# Fitting a nanobody to BolA

The surface this nanobody covers is a helix, the exposed edge of a neighbouring β-strand and the loop joining them, a patch of mixed hydrophobic and charged side chains. It belongs to the DNA-binding transcriptional regulator BolA from Alphaproteobacteria. Every structure and binding verdict here comes from computation, not from experiment.

Target sequence: MNRKKRIESLLLKNFINWKFTVIDNSAQHSGHNNFDGTQETHFCIIIKKPFSSKDNRISIHRKIYKLLKDDFQNGLHALEIKIAN

Starting nanobody (VHH): EVQLVESGGGLVQAGGSLRLFCAASGFNVDDYSISWLRQAPGKRREWVALIGPDDQTYYADSVKDRFTISRDNAKNTVSLQMNSLKPEDTAIYFCARLDFGRLSRPVSDYHYWGQGTQVTVSS

Modelled complex:
Amino acid sequence: MNRKKRIESLLLKNFINWKFTVIDNSAQHSGHNNFDGTQETHFCIIIKKPFSSKDNRISIHRKIYKLLKDDFQNGLHALEIKIAN
Amino acid sequence: EVQLVESGGGLVQAGGSLRLFCAASGFNVDDYSISWLRQAPGKRREWVALIGPDDQTYYADSVKDRFTISRDNAKNTVSLQMNSLKPEDTAIYFCARLDFGRLSRPVSDYHYWGQGTQVTVSS
Repeated sequence: MNRKKRIESLLLKNFINWKFTVIDNSAQHSGHNNFDGTQETHFCIIIKKPFSSKDNRISIHRKIYKLLKDDFQNGLHALEIKIAN
Repeated sequence: EVQLVESGGGLVQAGGSLRLFCAASGFNVDDYSISWLRQAPGKRREWVALIGPDDQTYYADSVKDRFTISRDNAKNTVSLQMNSLKPEDTAIYFCARLDFGRLSRPVSDYHYWGQGTQVTVSS
């Protein structure tokens, strides 16, 4: 399972009935700044908070960061989280 | 206005320890990812350590197990404990903040910087 699919699986399990998009931006950032040849290093997550959720913005960020701790330790270099309306 | 002010740098013998402090104003350190980065003479600036808003910490391989990043939300500060210092750790150390919702190592993603504090490790 590649990193994109792994992230999607984690979001599905932990954000039940939320809409989200996982974007692999790694090709835009490959080159001189990544000497180890690591792939799937840059991701953006766009997540839409459902009307029924009482989570605030920082709690959503904290939950996603916690889910992706192992990924950030193992080749994920950059993550952007956008909360869509 | 967002401000970051580093302190705690100095001259230390190899094998020694230093603790750096980053005092933040204009935002809560609890809400953002904050990093230490460093620039050695003649070299490009490099990422050293990051603490996220969830208190997860990440380190460059070159400093892992020797450096510890931590946050004090009451004082609105981030610190870097540096143990087992080597001459290769000699650099200007910068505290820097990412935009809200970012977790990132590449230097180009950081837009809020302190002025830096000099650490010199002698043999």

Residues are numbered sequentially along each chain, not by an antibody scheme. Each candidate mutates the parent sequence, meaning the best nanobody so far.

Of the three binding loops, CDR1 initially forms salt bridges to target Arg62, and CDR2 lies along the helix. CDR3 pairs backbone to backbone with the target, its Gly101, Leu103 and Arg105 hydrogen-bonding to BolA's Ile81, Leu79 and His77, respectively.

## Candidate 1

Problem: What happens with p.Tyr58Phe in CDR2 and p.Pro106Tyr in CDR3?

Solution: Predicted affinity increases, and both mutations are kept. Proline touches only target His77, whereas Tyr106 lies against target His32, His42, His77 and Ala78 and hydrogen-bonds to Asn33 and His77. Phe58 retains its contacts with target Phe72 and Gln73. A hydroxyl-bearing ring plausibly suits the histidine-rich patch, though neither mutation is tested alone.

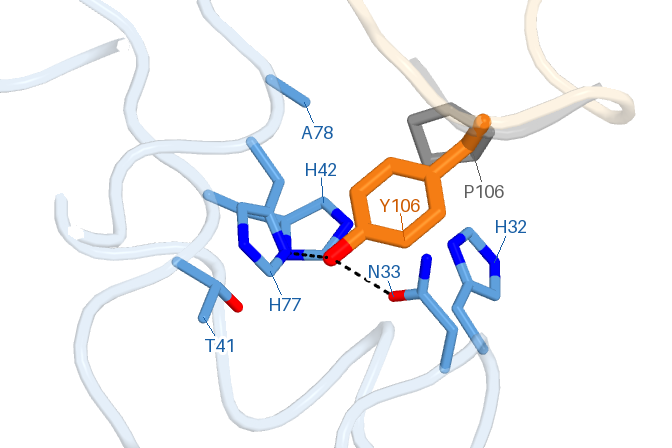
The p.Pro106Tyr site, with the old side chain gray, the new one orange, and target residues including Asn33, His42 and His77 blue. The close-ups each come from a single predicted structure, whose polar contacts are dashed; the discussion ignores those that don't recur across predictions.

## Candidate 2

Problem: How does CDR2 respond to p.Asp54Ser with p.Phe58Tyr?

Solution: Predicted affinity is about level, so the parent sequence stays. Ser54 trades aspartate's contacts with target Arg62, Tyr65 and Lys66 for a hydrogen bond to the Arg62 backbone. Either ring at 58 meets target Phe72 and Gln73. Gains and losses may cancel.

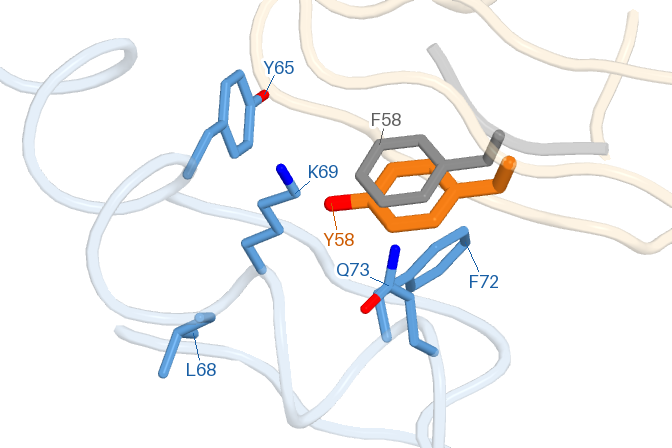
The p.Phe58Tyr site beside target Lys69, Phe72 and Gln73.

## Candidate 3

Problem: What comes of p.Pro53Trp in CDR2 with p.Phe100Gln and p.Leu103Trp in CDR3?

Solution: Predicted affinity decreases sharply, and the candidate is dropped. No reliable binding arrangement emerges. In the parent sequence, Pro53 and Leu103 both touch target Tyr65, while Phe100 covers target Arg57, Ile58 and His61. Two bulky tryptophans may crowd this helix face.

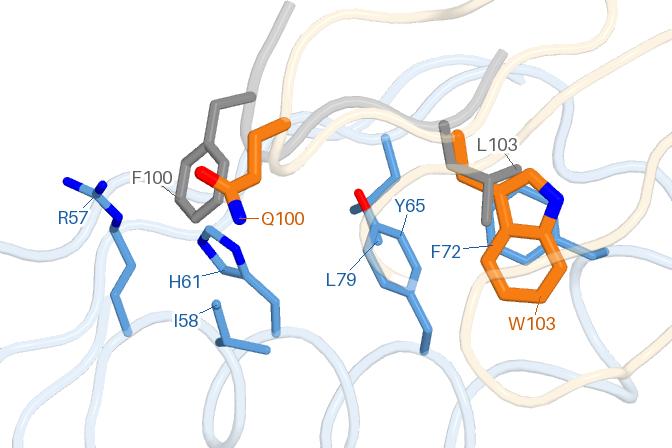
Mutations p.Leu103Trp and p.Phe100Gln near target His61, Tyr65 and Phe72.

## Candidate 4

Problem: How do p.Phe58Ser in CDR2 and p.Ser104Val in CDR3 fare?

Solution: A large decrease in predicted affinity rules them out. Serine lacks the ring that rests on target Phe72 and Gln73, and valine replaces a small polar residue beside target Ala78. Either could matter, but the modelled complex is too uncertain to tell.

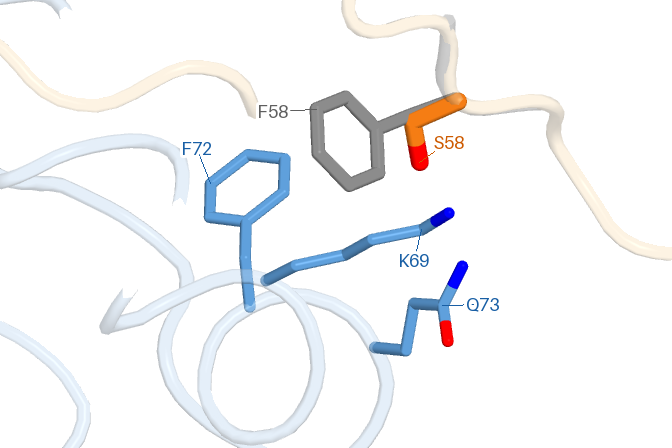
Mutation p.Phe58Ser, overlaid on the parent pose, near target Phe72 and Gln73.

## Candidate 5

Problem: What if p.Ser33Ala in CDR1 accompanies p.Phe58Tyr in CDR2?

Solution: Predicted affinity increases, giving a new parent sequence. Binder Ser33 only grazes target Tyr65, and alanine makes no lasting contact. The restored Tyr58 still meets target Phe72 and Gln73. Elsewhere, binder Asp31 gains a salt bridge to target Arg62, and the Gly101 backbone a hydrogen bond to target Tyr65. The benefit may be indirect, since contacts at the mutated sites do not explain it.

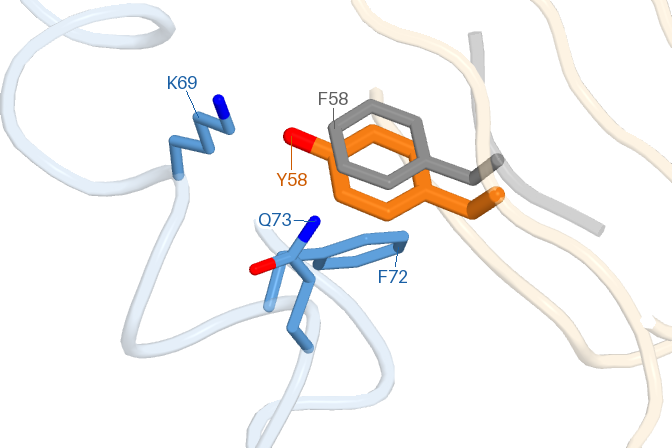
Mutation p.Phe58Tyr with target Lys69, Phe72 and Gln73.

## Candidate 6

Problem: What follows from p.Gln56Arg in CDR2 plus p.Gly101Phe and p.His111Lys in CDR3?

Solution: Predicted affinity decreases steeply, and none is kept. The nanobody cannot be placed with confidence. In the parent sequence, Gln56 touches target Lys69, His111 has no steady partner, and the Gly101 backbone bonds to target Tyr65 and Ile81. Such a close approach may leave no room for a side chain.

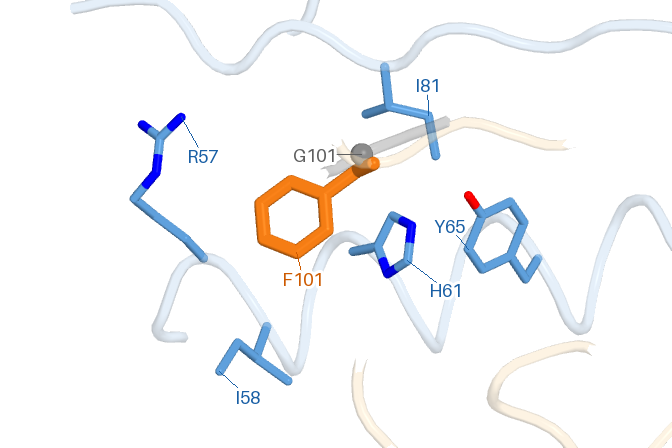
Mutation p.Gly101Phe among target His61, Tyr65 and Ile81.

## Candidate 7

Problem: What is the effect of p.Asp31Asn in CDR1 with p.Phe100Leu in CDR3?

Solution: Predicted affinity hardly moves, and the parent sequence stands. Neutral Asn31 replaces the salt bridge to target Arg62 with a hydrogen bond and touches target Ile58. Leu100 keeps only target His61 of phenylalanine's partners. Neither the charge nor the ring appears essential.

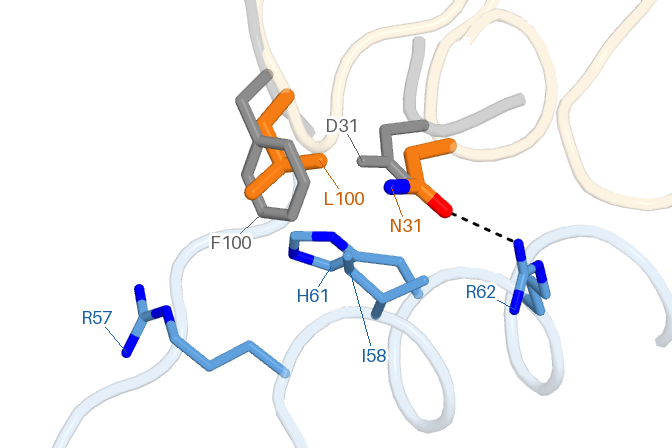
Mutations p.Phe100Leu and p.Asp31Asn beside target Ile58, His61 and Arg62.

## Candidate 8

Problem: What if p.Phe100Leu is paired with p.Pro53Ser in CDR2?

Solution: This pair increases predicted affinity and is carried forward. Ser53 keeps the backbone hydrogen bond to target Arg62 but gives up proline's contacts with target Ile58 and Tyr65. Leu100 again rests on target His61. Meanwhile, binder Asp31 reaches target Ile58, and Leu103 settles against target Leu79. Smaller side chains may let their neighbours sit closer, although neither mutation can be credited alone.

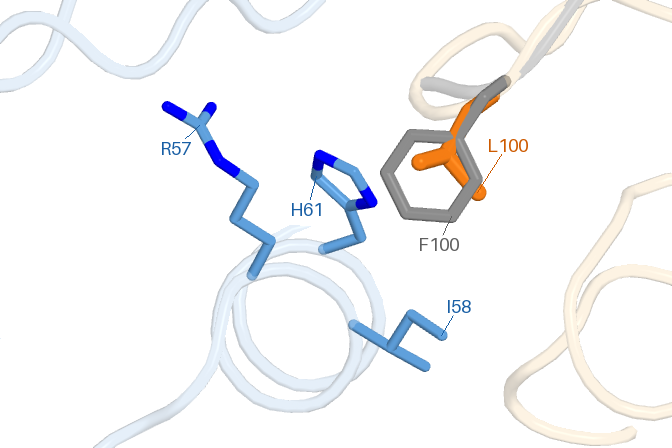
Mutation p.Phe100Leu with target Arg57, Ile58 and His61.

## Candidate 9

Problem: How does CDR3 take p.Arg102Leu and p.Ser104Thr?

Solution: Predicted affinity decreases greatly, so both are discarded. There is no dependable complex to inspect. Arg102 had lain against target Glu80, so leucine removes a positive charge beside an acid. Threonine keeps serine's hydroxyl but adds a branch near target Ala78. Either might unsettle the strand pairing.

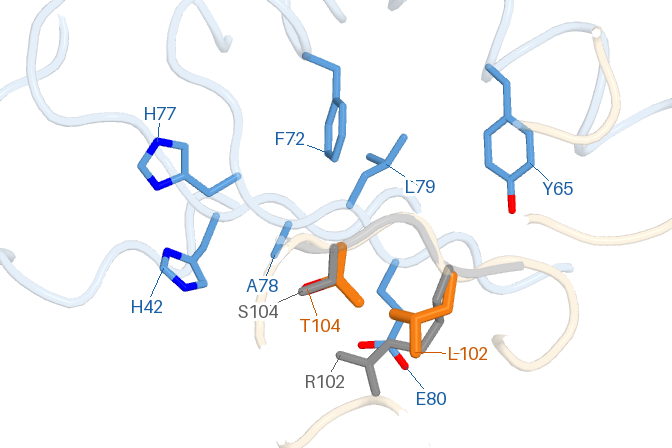
Mutations p.Arg102Leu and p.Ser104Thr near target Tyr65, Ala78 and Glu80.

## Candidate 10

Problem: Where do p.Asp31Asn in CDR1 and p.Gly52Ala and p.Gln56Ser in CDR2 lead?

Solution: Predicted affinity increases, and all three join the parent sequence. Asn31 stays against target Ile58 and swaps its salt bridge with target Arg62 for a hydrogen bond. Ala52 brushes target Tyr65, where glycine had no steady contact. Ser56 still touches target Lys69 but loses glutamine's hydrogen bond.

Nearby, binder Asp54 exchanges packing against target Lys66 for a hydrogen bond to its backbone, and binder Asp30 loses its salt bridge. These mixed changes offer no clear explanation for the gain.

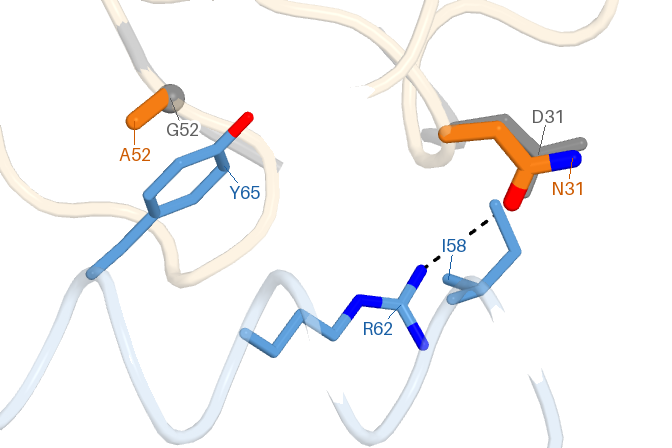
Mutations p.Asp31Asn and p.Gly52Ala with target Ile58, Arg62 and Tyr65.

## Candidate 11

Problem: What do the adjacent CDR3 mutations p.Leu103Ile and p.Ser104Gly do?

Solution: They decrease predicted affinity severely and are rejected. The binding mode becomes uncertain. Leu103 had nestled among target Tyr65, Phe72 and Leu79, where an equally hydrophobic but differently shaped residue may fit poorly. Glycine removes the side chain beside target Ala78 and could loosen the loop.

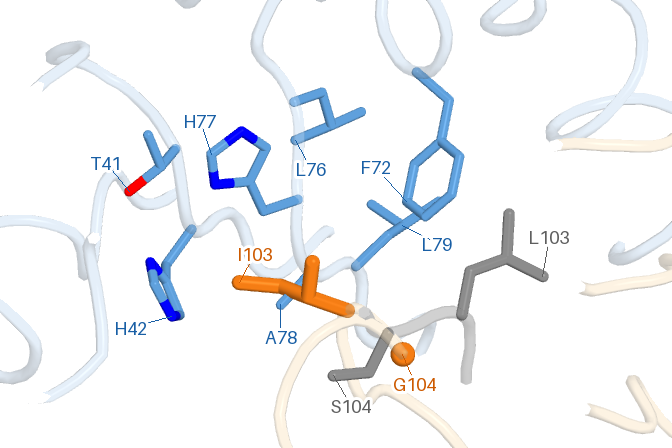
Mutations p.Leu103Ile and p.Ser104Gly, overlaid on the parent pose, near target Phe72, Ala78 and Leu79.

## Candidate 12

Problem: What results from p.Ser53Met in CDR2 and p.Ser104Tyr in CDR3?

Solution: The decrease in predicted affinity is large, and both serines stay. They sit by target Arg62 and Ala78, respectively, where much bigger side chains may not fit. Without a trustworthy model of the mutant complex, this remains an inference.

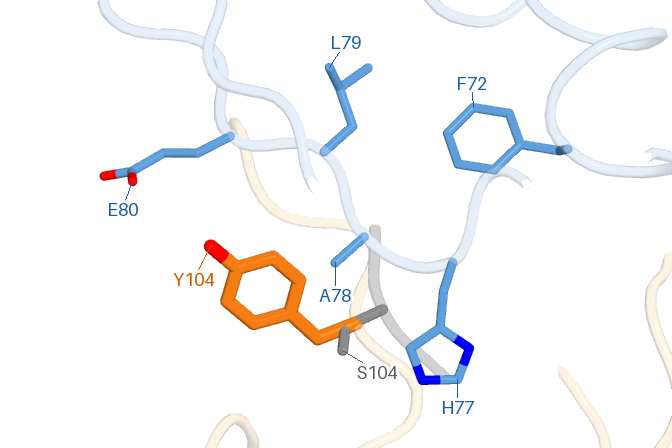
Mutation p.Ser104Tyr beside target His77, Ala78 and Glu80.

## Candidate 13

Problem: How about p.Ser104Lys with p.Tyr106Phe, both in CDR3?

Solution: Predicted affinity decreases markedly, and neither is adopted. No convincing placement is found. Phenylalanine lacks the hydroxyl that may supply Tyr106's hydrogen bond to target His77, while lysine brings a long, charged chain to the site beside target Ala78. Their effects cannot be separated.

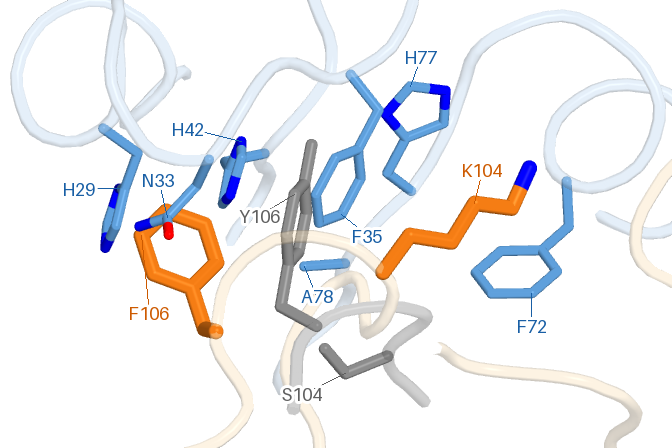
Mutations p.Tyr106Phe and p.Ser104Lys, overlaid on the parent pose, near target Asn33, His77 and Ala78.

## Candidate 14

Problem: What happens when CDR3 carries p.Gly101Ala, p.Leu103Phe and p.Ser104Val?

Solution: With this trio, predicted affinity decreases sharply, leaving the parent sequence in place. The complex is unresolved. All three enlarge residues running along target Ala78, Leu79 and Ile81. Extra hydrophobic surface probably cannot help if it disturbs the geometry of the backbone hydrogen bonds.

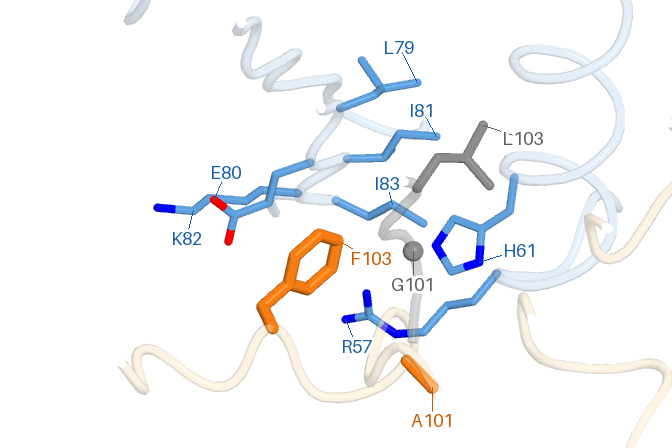
Mutations p.Leu103Phe and p.Gly101Ala, overlaid on the parent pose, near target His61, Leu79 and Ile81.

## Candidate 15

Problem: How does p.Ser53Tyr in CDR2 combine with p.Arg102Ile and p.Arg105His in CDR3?

Solution: Predicted affinity decreases heavily, and the set is dropped. New contacts cannot be assigned reliably. The candidate removes Arg102 from beside target Glu80 and Arg105 from target Phe72 and His77. Tyrosine at 53, like tryptophan and methionine earlier, might also crowd the helix near target Arg62.

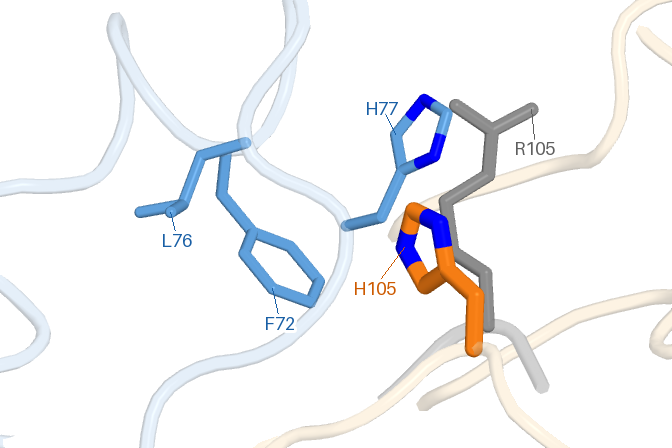
Mutation p.Arg105His with target Phe72, Leu76 and His77.

## Candidate 16

Problem: What is the outcome of p.Leu103Pro and p.Ser104Asp in CDR3?

Solution: A steep decrease in predicted affinity excludes the pair. No clear binding mode remains. Proline lacks the backbone NH used in strand pairing, so it could disrupt the bond to target Leu79. Aspartate adds a charge beside nonpolar target Ala78.

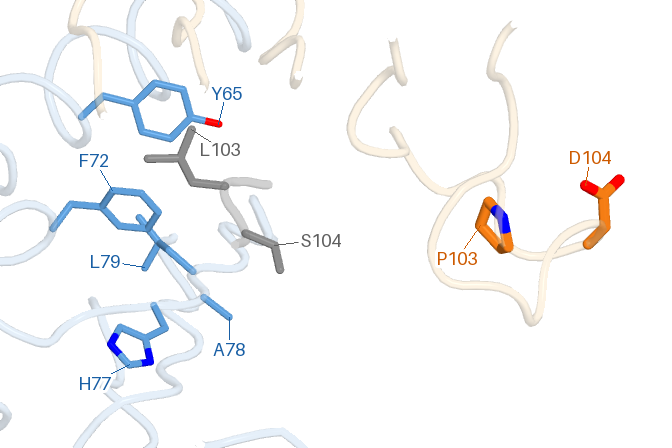
Mutations p.Leu103Pro and p.Ser104Asp, overlaid on the parent pose, near target Phe72, Ala78 and Leu79.

## Candidate 17

Problem: What do p.Gly101Ala and p.Ser104Thr bring to CDR3?

Solution: Predicted affinity decreases by a wide margin, and both are set aside. Each adds just a methyl group, at positions facing target Ile81 and Ala78, yet no well-defined complex is predicted. This suggests that the segment needs a very exact shape.

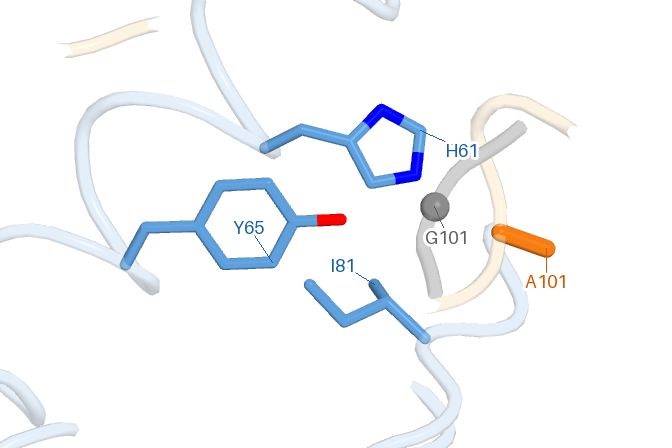
Mutation p.Gly101Ala beside target His61, Tyr65 and Ile81.

## Candidate 18

Problem: What comes of p.Tyr58Phe in CDR2 with p.Arg105Ser and p.Tyr106Thr in CDR3?

Solution: Together they greatly decrease predicted affinity, and the parent sequence holds. The nanobody's placement is unreliable. Phe58 is tolerated in earlier candidates, so suspicion falls on the shorter CDR3 residues, which probably cannot cover target Asn33, His42, Phe72 and His77 as arginine and tyrosine do.

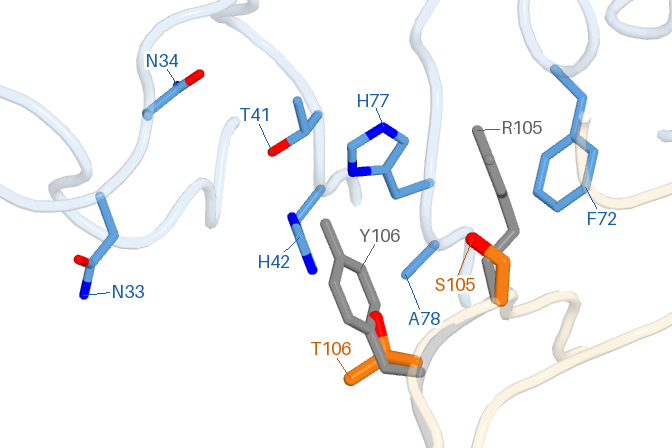
Mutations p.Tyr106Thr and p.Arg105Ser near target Asn33, His42, Phe72 and His77.

## The resulting design and what BolA asks of it

Candidate 10 is the best overall, with predicted affinity far above that of the start and a confidently modelled interface. It carries p.Asp31Asn, p.Ser33Ala, p.Gly52Ala, p.Pro53Ser, p.Gln56Ser, p.Phe100Leu and p.Pro106Tyr.

Final sequence: EVQLVESGGGLVQAGGSLRLFCAASGFNVDNYAISWLRQAPGKRREWVALIASDDSTYYADSVKDRFTISRDNAKNTVSLQMNSLKPEDTAIYFCARLDLGRLSRYVSDYHYWGQGTQVTVSS

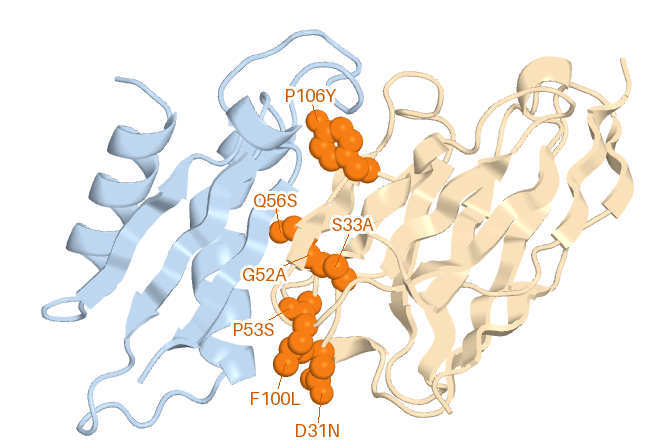
The final complex, with the target pale blue, the binder pale orange and side chains that differ from the start as orange spheres.

The predictions favor a CDR3 that pairs with BolA's strand edge and keeps its core intact: glycine at 101 opposite target Ile81, arginine at 102 beside target Glu80, leucine at 103 among target Tyr65, Phe72 and Leu79, serine at 104 by target Ala78, and arginine at 105 over target Phe72 and His77. On either side, they favor a hydrophobic residue at 100 and a tyrosine at 106 reaching the target's histidine patch.

Along the helix, they favor an aromatic ring at binder position 58, compact residues at 52, 53 and 56, and hydrogen-bond partners for target Arg62 at 30, 31 and 53. Salt bridges there appear optional.

The predictions argue against bulk at 53 and against changing positions 101 to 105. Every candidate altering that stretch loses much predicted affinity, even with conservative substitutions, although each carries several mutations, so the warning is firmer for the segment than for any one residue.